Q: What are the starting sequences, and how does the binder sit?

A: The target is a MarR family transcriptional regulator from Micrococcales, possibly just one domain of it: MPGYLPLDLTLACSRFARLAARRADVGVSSVTWRVAAAIDQHGELSISAIAALENVTRPTTTTVVQRLEELGLVRRRTDPSDSRSSLVSLTELGSERLTAWRTQVGDEVEGLLAGLDAAERATLADAVDLLDRLLAEADSAPRRIPAAAPTAAGSDEGVPARPRADDR

The starting binder is a nanobody (VHH): DVQLQESGGGLVQAGGSLRLSCAASGSISSFLSMGWWRQAPGKEREFVARITSGGETSLADSVKGRFTISIDSAENTLALQMNRLKPEDTAVYYCFALDWHEYWGQGTQVTVSS

In silico complex, binder last:
Amino acid sequence: MPGYLPLDLTLACSRFARLAARRADVGVSSVTWRVAAAIDQHGELSISAIAALENVTRPTTTTVVQRLEELGLVRRRTDPSDSRSSLVSLTELGSERLTAWRTQVGDEVEGLLAGLDAAERATLADAVDLLDRLLAEADSAPRRIPAAAPTAAGSDEGVPARPRADDR
Amino acid sequence: DVQLQESGGGLVQAGGSLRLSCAASGSISSFLSMGWWRQAPGKEREFVARITSGGETSLADSVKGRFTISIDSAENTLALQMNRLKPEDTAVYYCFALDWHEYWGQGTQVTVSS
């Protein structure tokens, strides 16, 4: 029984991504993974920018970044435009570790796909292509809604969120 | 699977020195990062020191100038030289190694008496 595609797609993707992450279980939390991935995608980010992008509190973000720094996976430097804040970037080791995590997730997902026939796999490949195209179009669309930065409740405001599909 | 075994802990007077060692069941040169964390009673585990495969070291501010981390490739061990020990250094010290997974040792007790 088909439902409402925009909602059903969103929920299915979220549930699938959570399942894949749980099965991979590489000894880092999903928050740690998301922080590392955000830094990889954007290059160098402040603690505040990471917190806003990942919808995580600043104290939690600071703890995760401290852990990554202790492992040698990120480095910090003082923001030249604001001496009260730090900029965080991945080290070469951090990039290698993130790649390893992505590979582990991929290996677990391959196991989930093992029972699918060729036609079912082709359907998923087409869906991935469509999702990639939709995401690329959303990233290039102008944003009209600025985000405001809350201080406590974990709302996704302040740093612009990734564009949504309705942002055109 | 990788196993890590710490040694060298014990009781020492304040101002004294200890050298901790961590032996790995696999080649120590294959890890991306190795280090030491410690946990005092009633506290969370905290960072002490780490060394990367490229030889880059980092130490917690509380131990800089007193502790030195090193790898002995010939003995296939990670070492922590601890000098000018203080009662605050009393903790269980855990060896840590990172390749594509995280590995922890069982811990070795260090007790610094005043």

The prediction gives this design no definite place on the target. Every structure and outcome here is a model's view of the interface, not a laboratory measurement. Residues are numbered sequentially along each chain, without an antibody numbering scheme.

Q: Can you tell me whether H101L, in the binder's CDR3, damages the interface?

A: Yes, binding likely suffers. Leucine replaces a polar ring with a hydrophobic branch, but neither version is placed reliably, so contacts cannot explain the drop. The starting design remains the current lead.

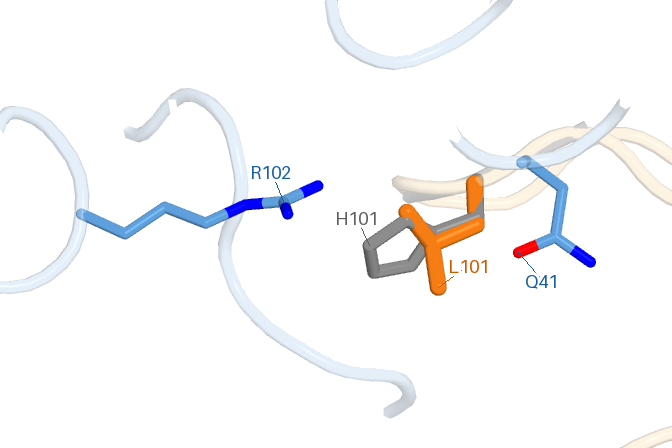
H101L near target Q41 and R102, with the old binder laid onto the new pose; in close-ups the old side chain is gray, the new one orange and target residues blue. In every panel, a dashed line is a polar contact in that particular model; the text follows the consensus of the predictions, so the two can differ.

Q: What happens to binding if we go with L98P, also in CDR3?

A: It is predicted to weaken. Proline restricts the backbone and removes an amide hydrogen, which could disturb the loop. With no settled pose before or after, that is only a guess. L98 stays.

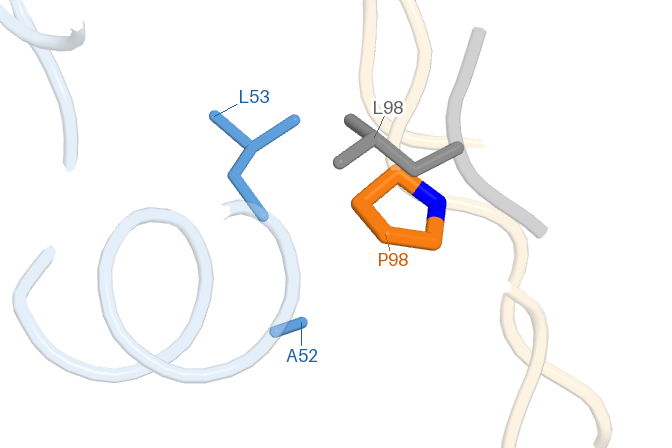
L98P near target A52 and L53, with the old binder laid onto the new pose.

Q: Would W100I, in the same loop, leave the binder binding any differently?

A: Yes, more strongly, by prediction, and a credible pose now emerges. The binder's I100 rests against target A100 and Q104 and makes a backbone hydrogen bond to target R97. A compact hydrophobic side chain may let the loop approach the helix more closely than bulky tryptophan allows. This variant becomes the current lead.

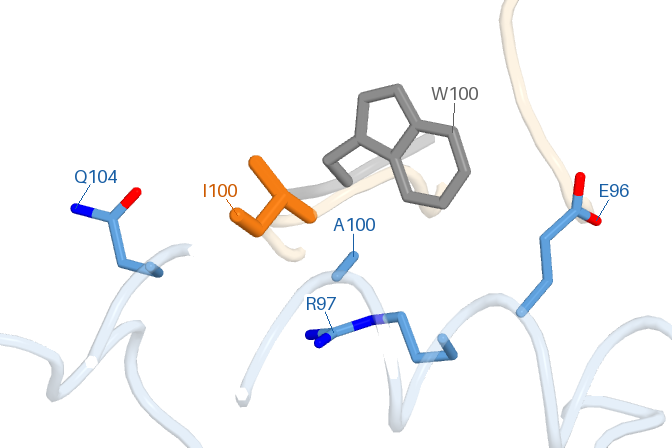
W100I with target E96, R97, A100 and Q104.

Q: Does H101R harm the interface of this new lead?

A: Yes, binding likely suffers. The binder's histidine only grazes target V26 and R97. Arginine lies against V26, and the neighboring binder residue E102 gains contact with target V28, so the contacts alone don't explain the loss. A positive charge near target R97 may be unwelcome. H101 is kept.

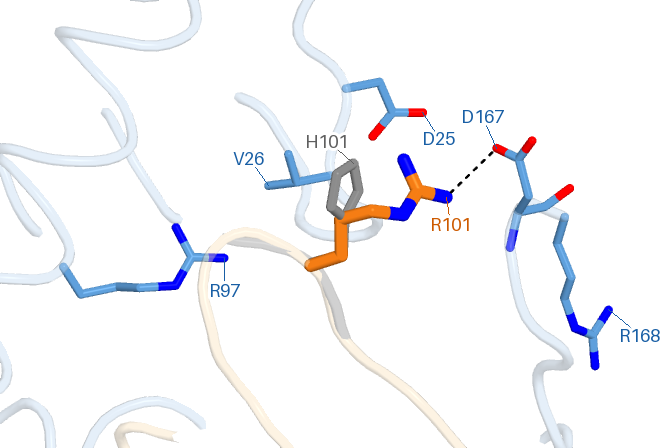
H101R with target D25, V26, R97, D167 and R168, with the old binder laid onto the new pose.

Q: What does L98N do to binding?

A: Predicted binding gets much weaker. In the current lead, the binder's L98 nestles against target L73, in a loop, and R97, in a helix. With asparagine, the pose becomes uncertain. A short polar amide is probably a poor partner for a leucine and the carbon chain of an arginine.

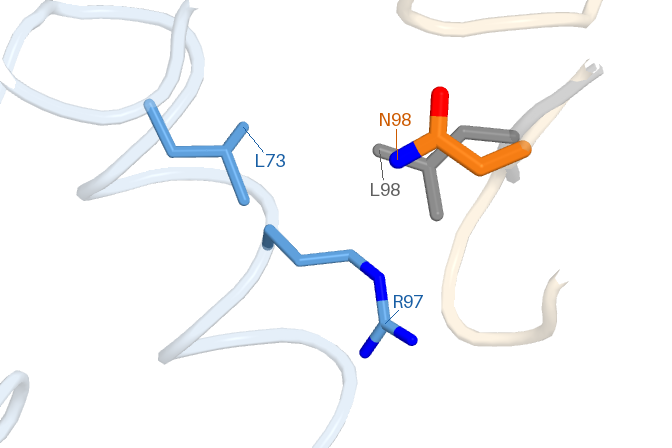
L98N with target L73 and R97, with the variant laid onto the earlier design's pose.

Q: Would L98F bind any differently from the current lead?

A: Yes, far more weakly, according to the model. Leucine's contacts with target L73 and R97 give way to an unreliable pose. Phenylalanine is hydrophobic too, so shape appears to matter: its broad, rigid ring may not fit where leucine does.

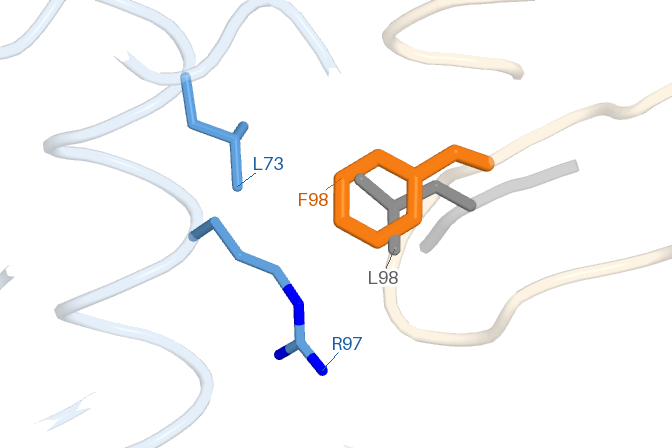
L98F with target L73 and R97.

Q: Turning to CDR2, is T52D damaging?

A: Yes, binding likely suffers badly. The binder's T52 leans on target L93, and with aspartate the model can no longer place the binder. Threonine has a methyl group to offer that leucine, whereas aspartate brings a charge that is probably costly to shield from water. T52 stays.

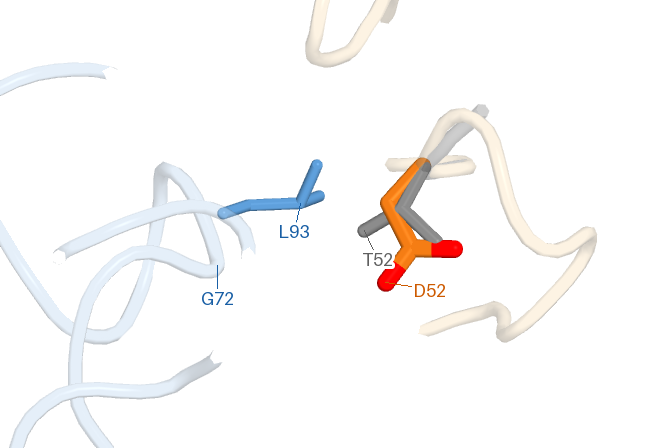
T52D with target G72 and L93, with the variant laid onto the earlier design's pose.

Q: What happens if we go with D99E in CDR3?

A: Little; predicted binding is roughly unchanged. Either acid makes a backbone hydrogen bond to target R97, which may be why the extra side-chain length hardly matters. The binder's I100 loses contact with target Q104 at no evident cost. The current lead keeps D99.

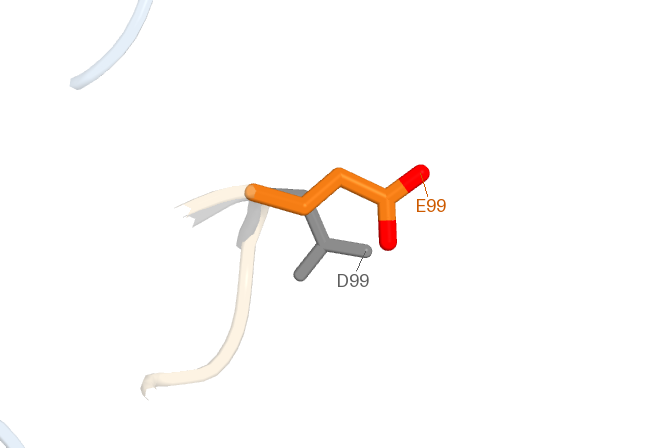
D99E, with no target residue close enough to be drawn.

Q: Would H101L change binding now that the binder carries I100?

A: Yes, it is expected to be far weaker. Histidine only brushes target V26 and R97, yet with leucine the pose is no longer dependable. Such light contacts don't account for so large an effect. Since arginine also does worse here, histidine may help shape CDR3.

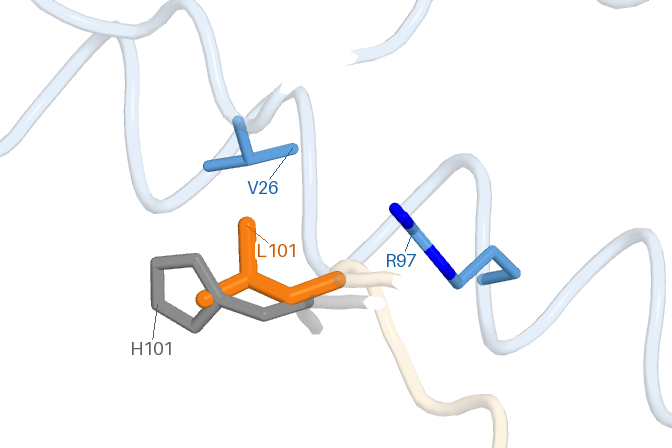
H101L with target V26 and R97, with the variant laid onto the earlier design's pose.

Q: Can you tell me whether L98R hurts the interface?

A: Yes, binding likely suffers severely. Leucine's fit against target L73 and R97 is replaced by no clear pose at all. Arginine would put a long, positively charged side chain beside both a hydrophobic residue and another arginine, plausibly a mismatch with each.

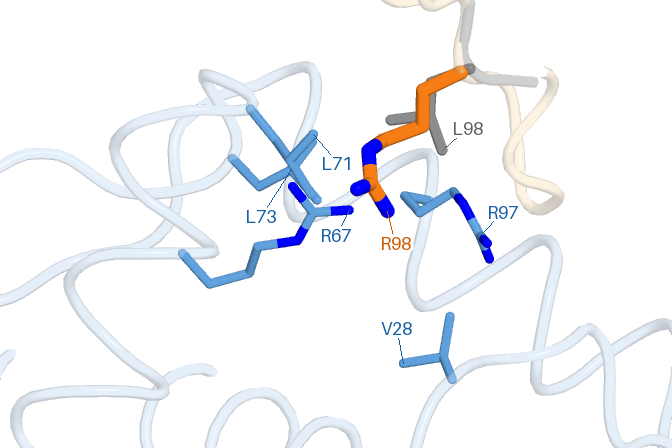
L98R with target V28, R67, L71, L73 and R97, with the variant laid onto the earlier design's pose.

Q: What becomes of binding with R50T, in CDR2?

A: It falls sharply in the prediction. The binder's R50 hydrogen bonds to the backbone of target E69 and E70, both helical residues, and also lies along E70. With threonine, the binder has no settled position. Threonine is probably too short to reach those backbone oxygens, so R50 stays.

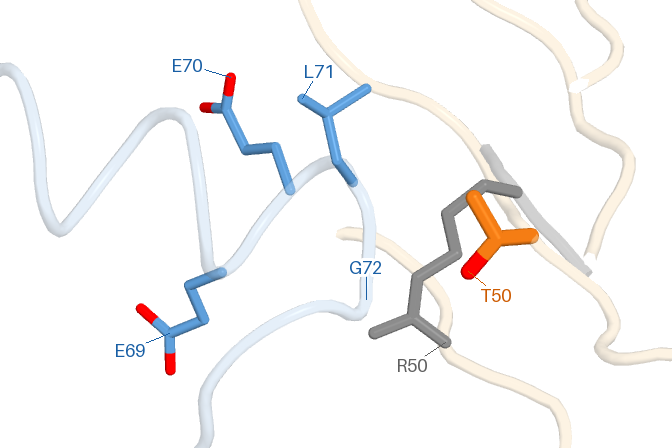
R50T with target E69, E70, L71 and G72.

Q: Would L98V leave binding any different?

A: Yes, much weaker, as modelled. Valine is aliphatic like leucine, yet the pose that brings position 98 against target L73 and R97 becomes doubtful. Being one carbon shorter, it may fail to fill the space between them. The current lead retains L98.

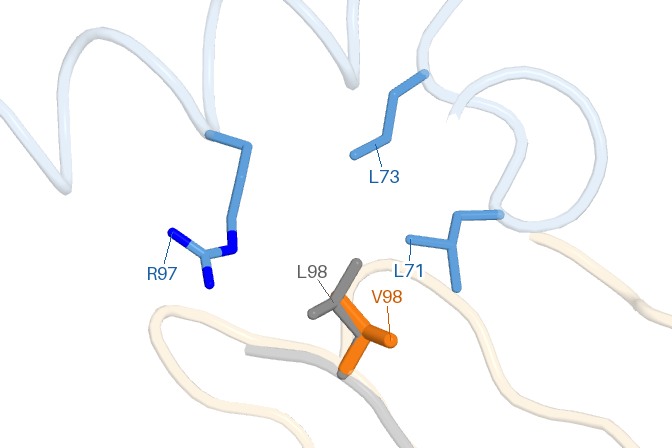
L98V with target L71, L73 and R97, with the variant laid onto the earlier design's pose.

Q: Does S33T, in CDR1, damage the interface?

A: No, it likely benefits binding. The binder's serine hydrogen bonds to the backbone of target L71. Threonine preserves that bond and also presses against L71, so its added methyl group seems to supply hydrophobic contact without sacrificing the polar one. The current lead is now W100I/S33T.

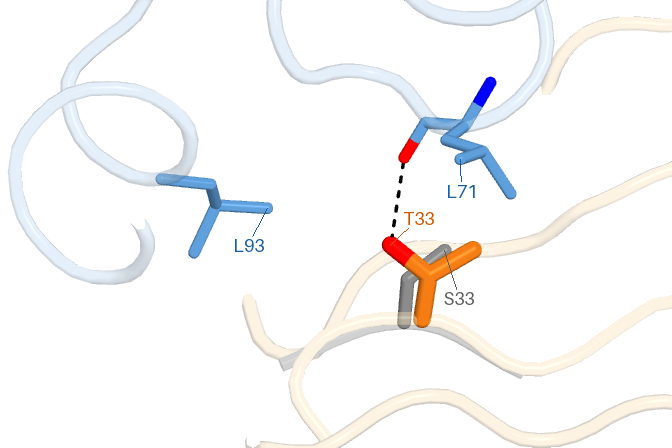
S33T with target L71 and L93.

Q: What happens with L32V, next door in CDR1?

A: Nothing much; binding is predicted to stay about level. The binder's leucine touches target L93 and R97, while the shorter valine reaches only L93. That suggests the R97 contact is dispensable from this position. With no clear gain, L32 stays.

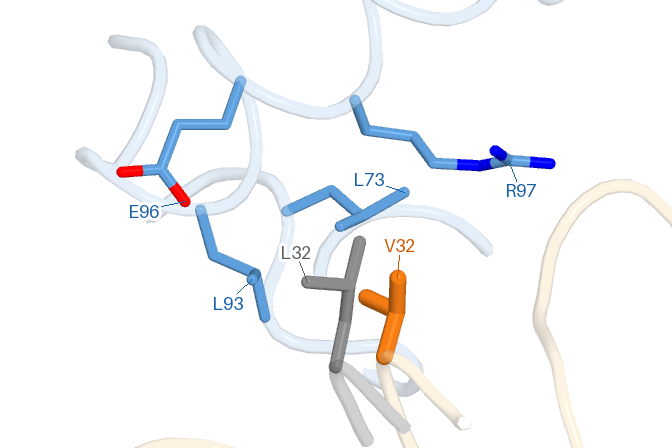
L32V with target L73, L93, E96 and R97.

Q: Would S53R, in CDR2, bind any differently from the current lead?

A: Yes, more strongly, the model predicts. The binder's serine makes only glancing contact with target L93. Arginine forms a salt bridge with target E96, further along the same helix, and its reach and complementary charge probably explain the gain. The current lead becomes W100I/S33T/S53R.

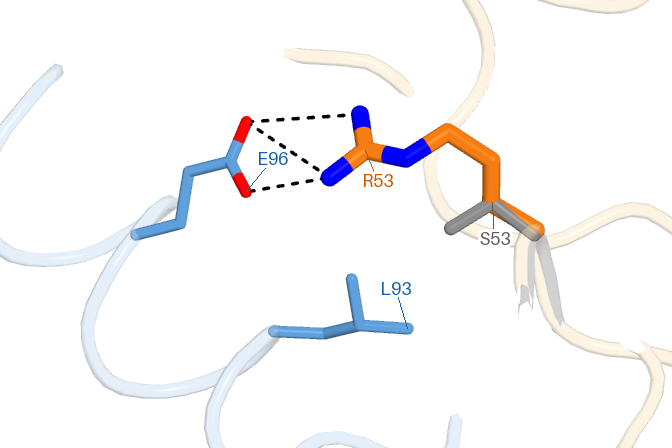
S53R with target L93 and E96, with the old binder laid onto the new pose.

Q: Can you tell me whether L98I is harmful?

A: No, binding likely holds. In this lead the binder's L98 sits against target L71, L73 and R97, and isoleucine meets the same residues. Matching leucine's size and aliphatic character appears to be enough, although the other substitutions here were made in earlier leads, so the comparison is imperfect. L98 is kept.

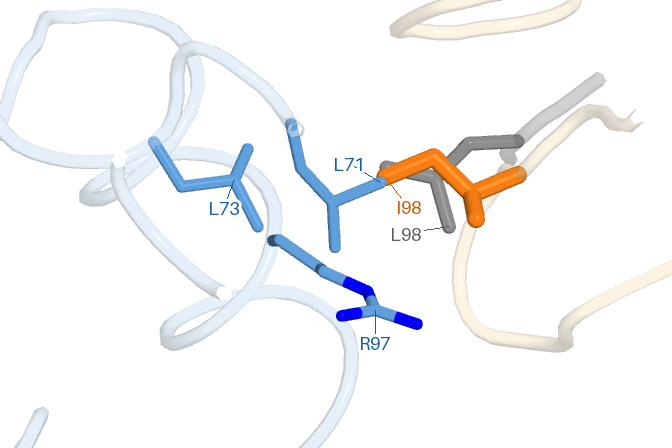
L98I with target L71, L73 and R97.

Q: What happens to binding if we go with R50Y?

A: It is predicted to get far weaker. The binder's arginine bonds to the backbone of target E69 and E70 and rests on E70, while tyrosine leaves the pose unresolved. As threonine fares similarly, bulk or a hydroxyl seems no substitute for arginine's flexible reach, positive charge and hydrogen bond donors. R50 stays.

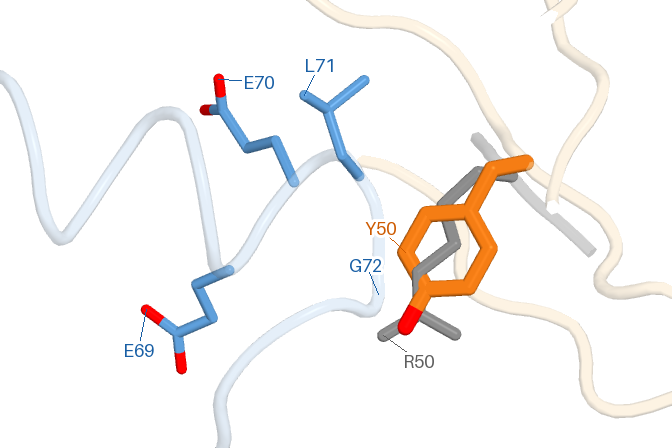
R50Y with target E69, E70, L71 and G72.

Q: Which design comes out best overall?

A: The one carrying S33T/S53R/W100I: DVQLQESGGGLVQAGGSLRLSCAASGSISSFLTMGWWRQAPGKEREFVARITRGGETSLADSVKGRFTISIDSAENTLALQMNRLKPEDTAVYYCFALDIHEYWGQGTQVTVSS

Its predicted binding is far better than the starting design's, though the modelled interface is only moderately confident.

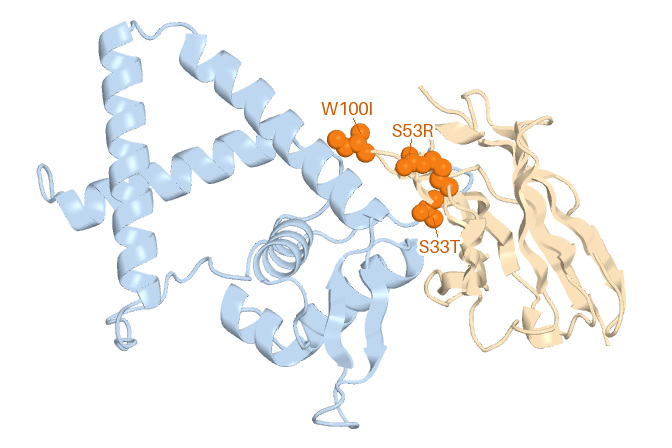
The whole final complex, with the target pale blue, the binder pale orange and the side chains that differ from the start as orange spheres.

Q: So what does this target want from a binder?

A: The predictions favor hydrophobic side chains of the right size, supported by backbone hydrogen bonds. Binder position 98 suits leucine or isoleucine against target L71, L73 and R97. Position 100 suits isoleucine over tryptophan; in the final design it contacts target V26, A100 and W101 and, like binder D99, makes a backbone hydrogen bond to target R97. Threonine at binder position 33 both bonds to and touches target L71. The binder's W37 and F96 also meet L71, and its F47 meets target E70, though those positions are untested.

In CDR2, the predictions favor arginine at 50 for the backbone of target E69 and E70, threonine at 52 against target L93, and arginine at 53 to pair with target E96. They also favor keeping the binder's H101, beside target V26, while tolerating valine at binder position 32 and glutamate at 99.

They argue against aspartate at 52, threonine or tyrosine at 50, and leucine or arginine at 101. At 98, they disfavor proline and the polar, charged, aromatic and shorter side chains tried.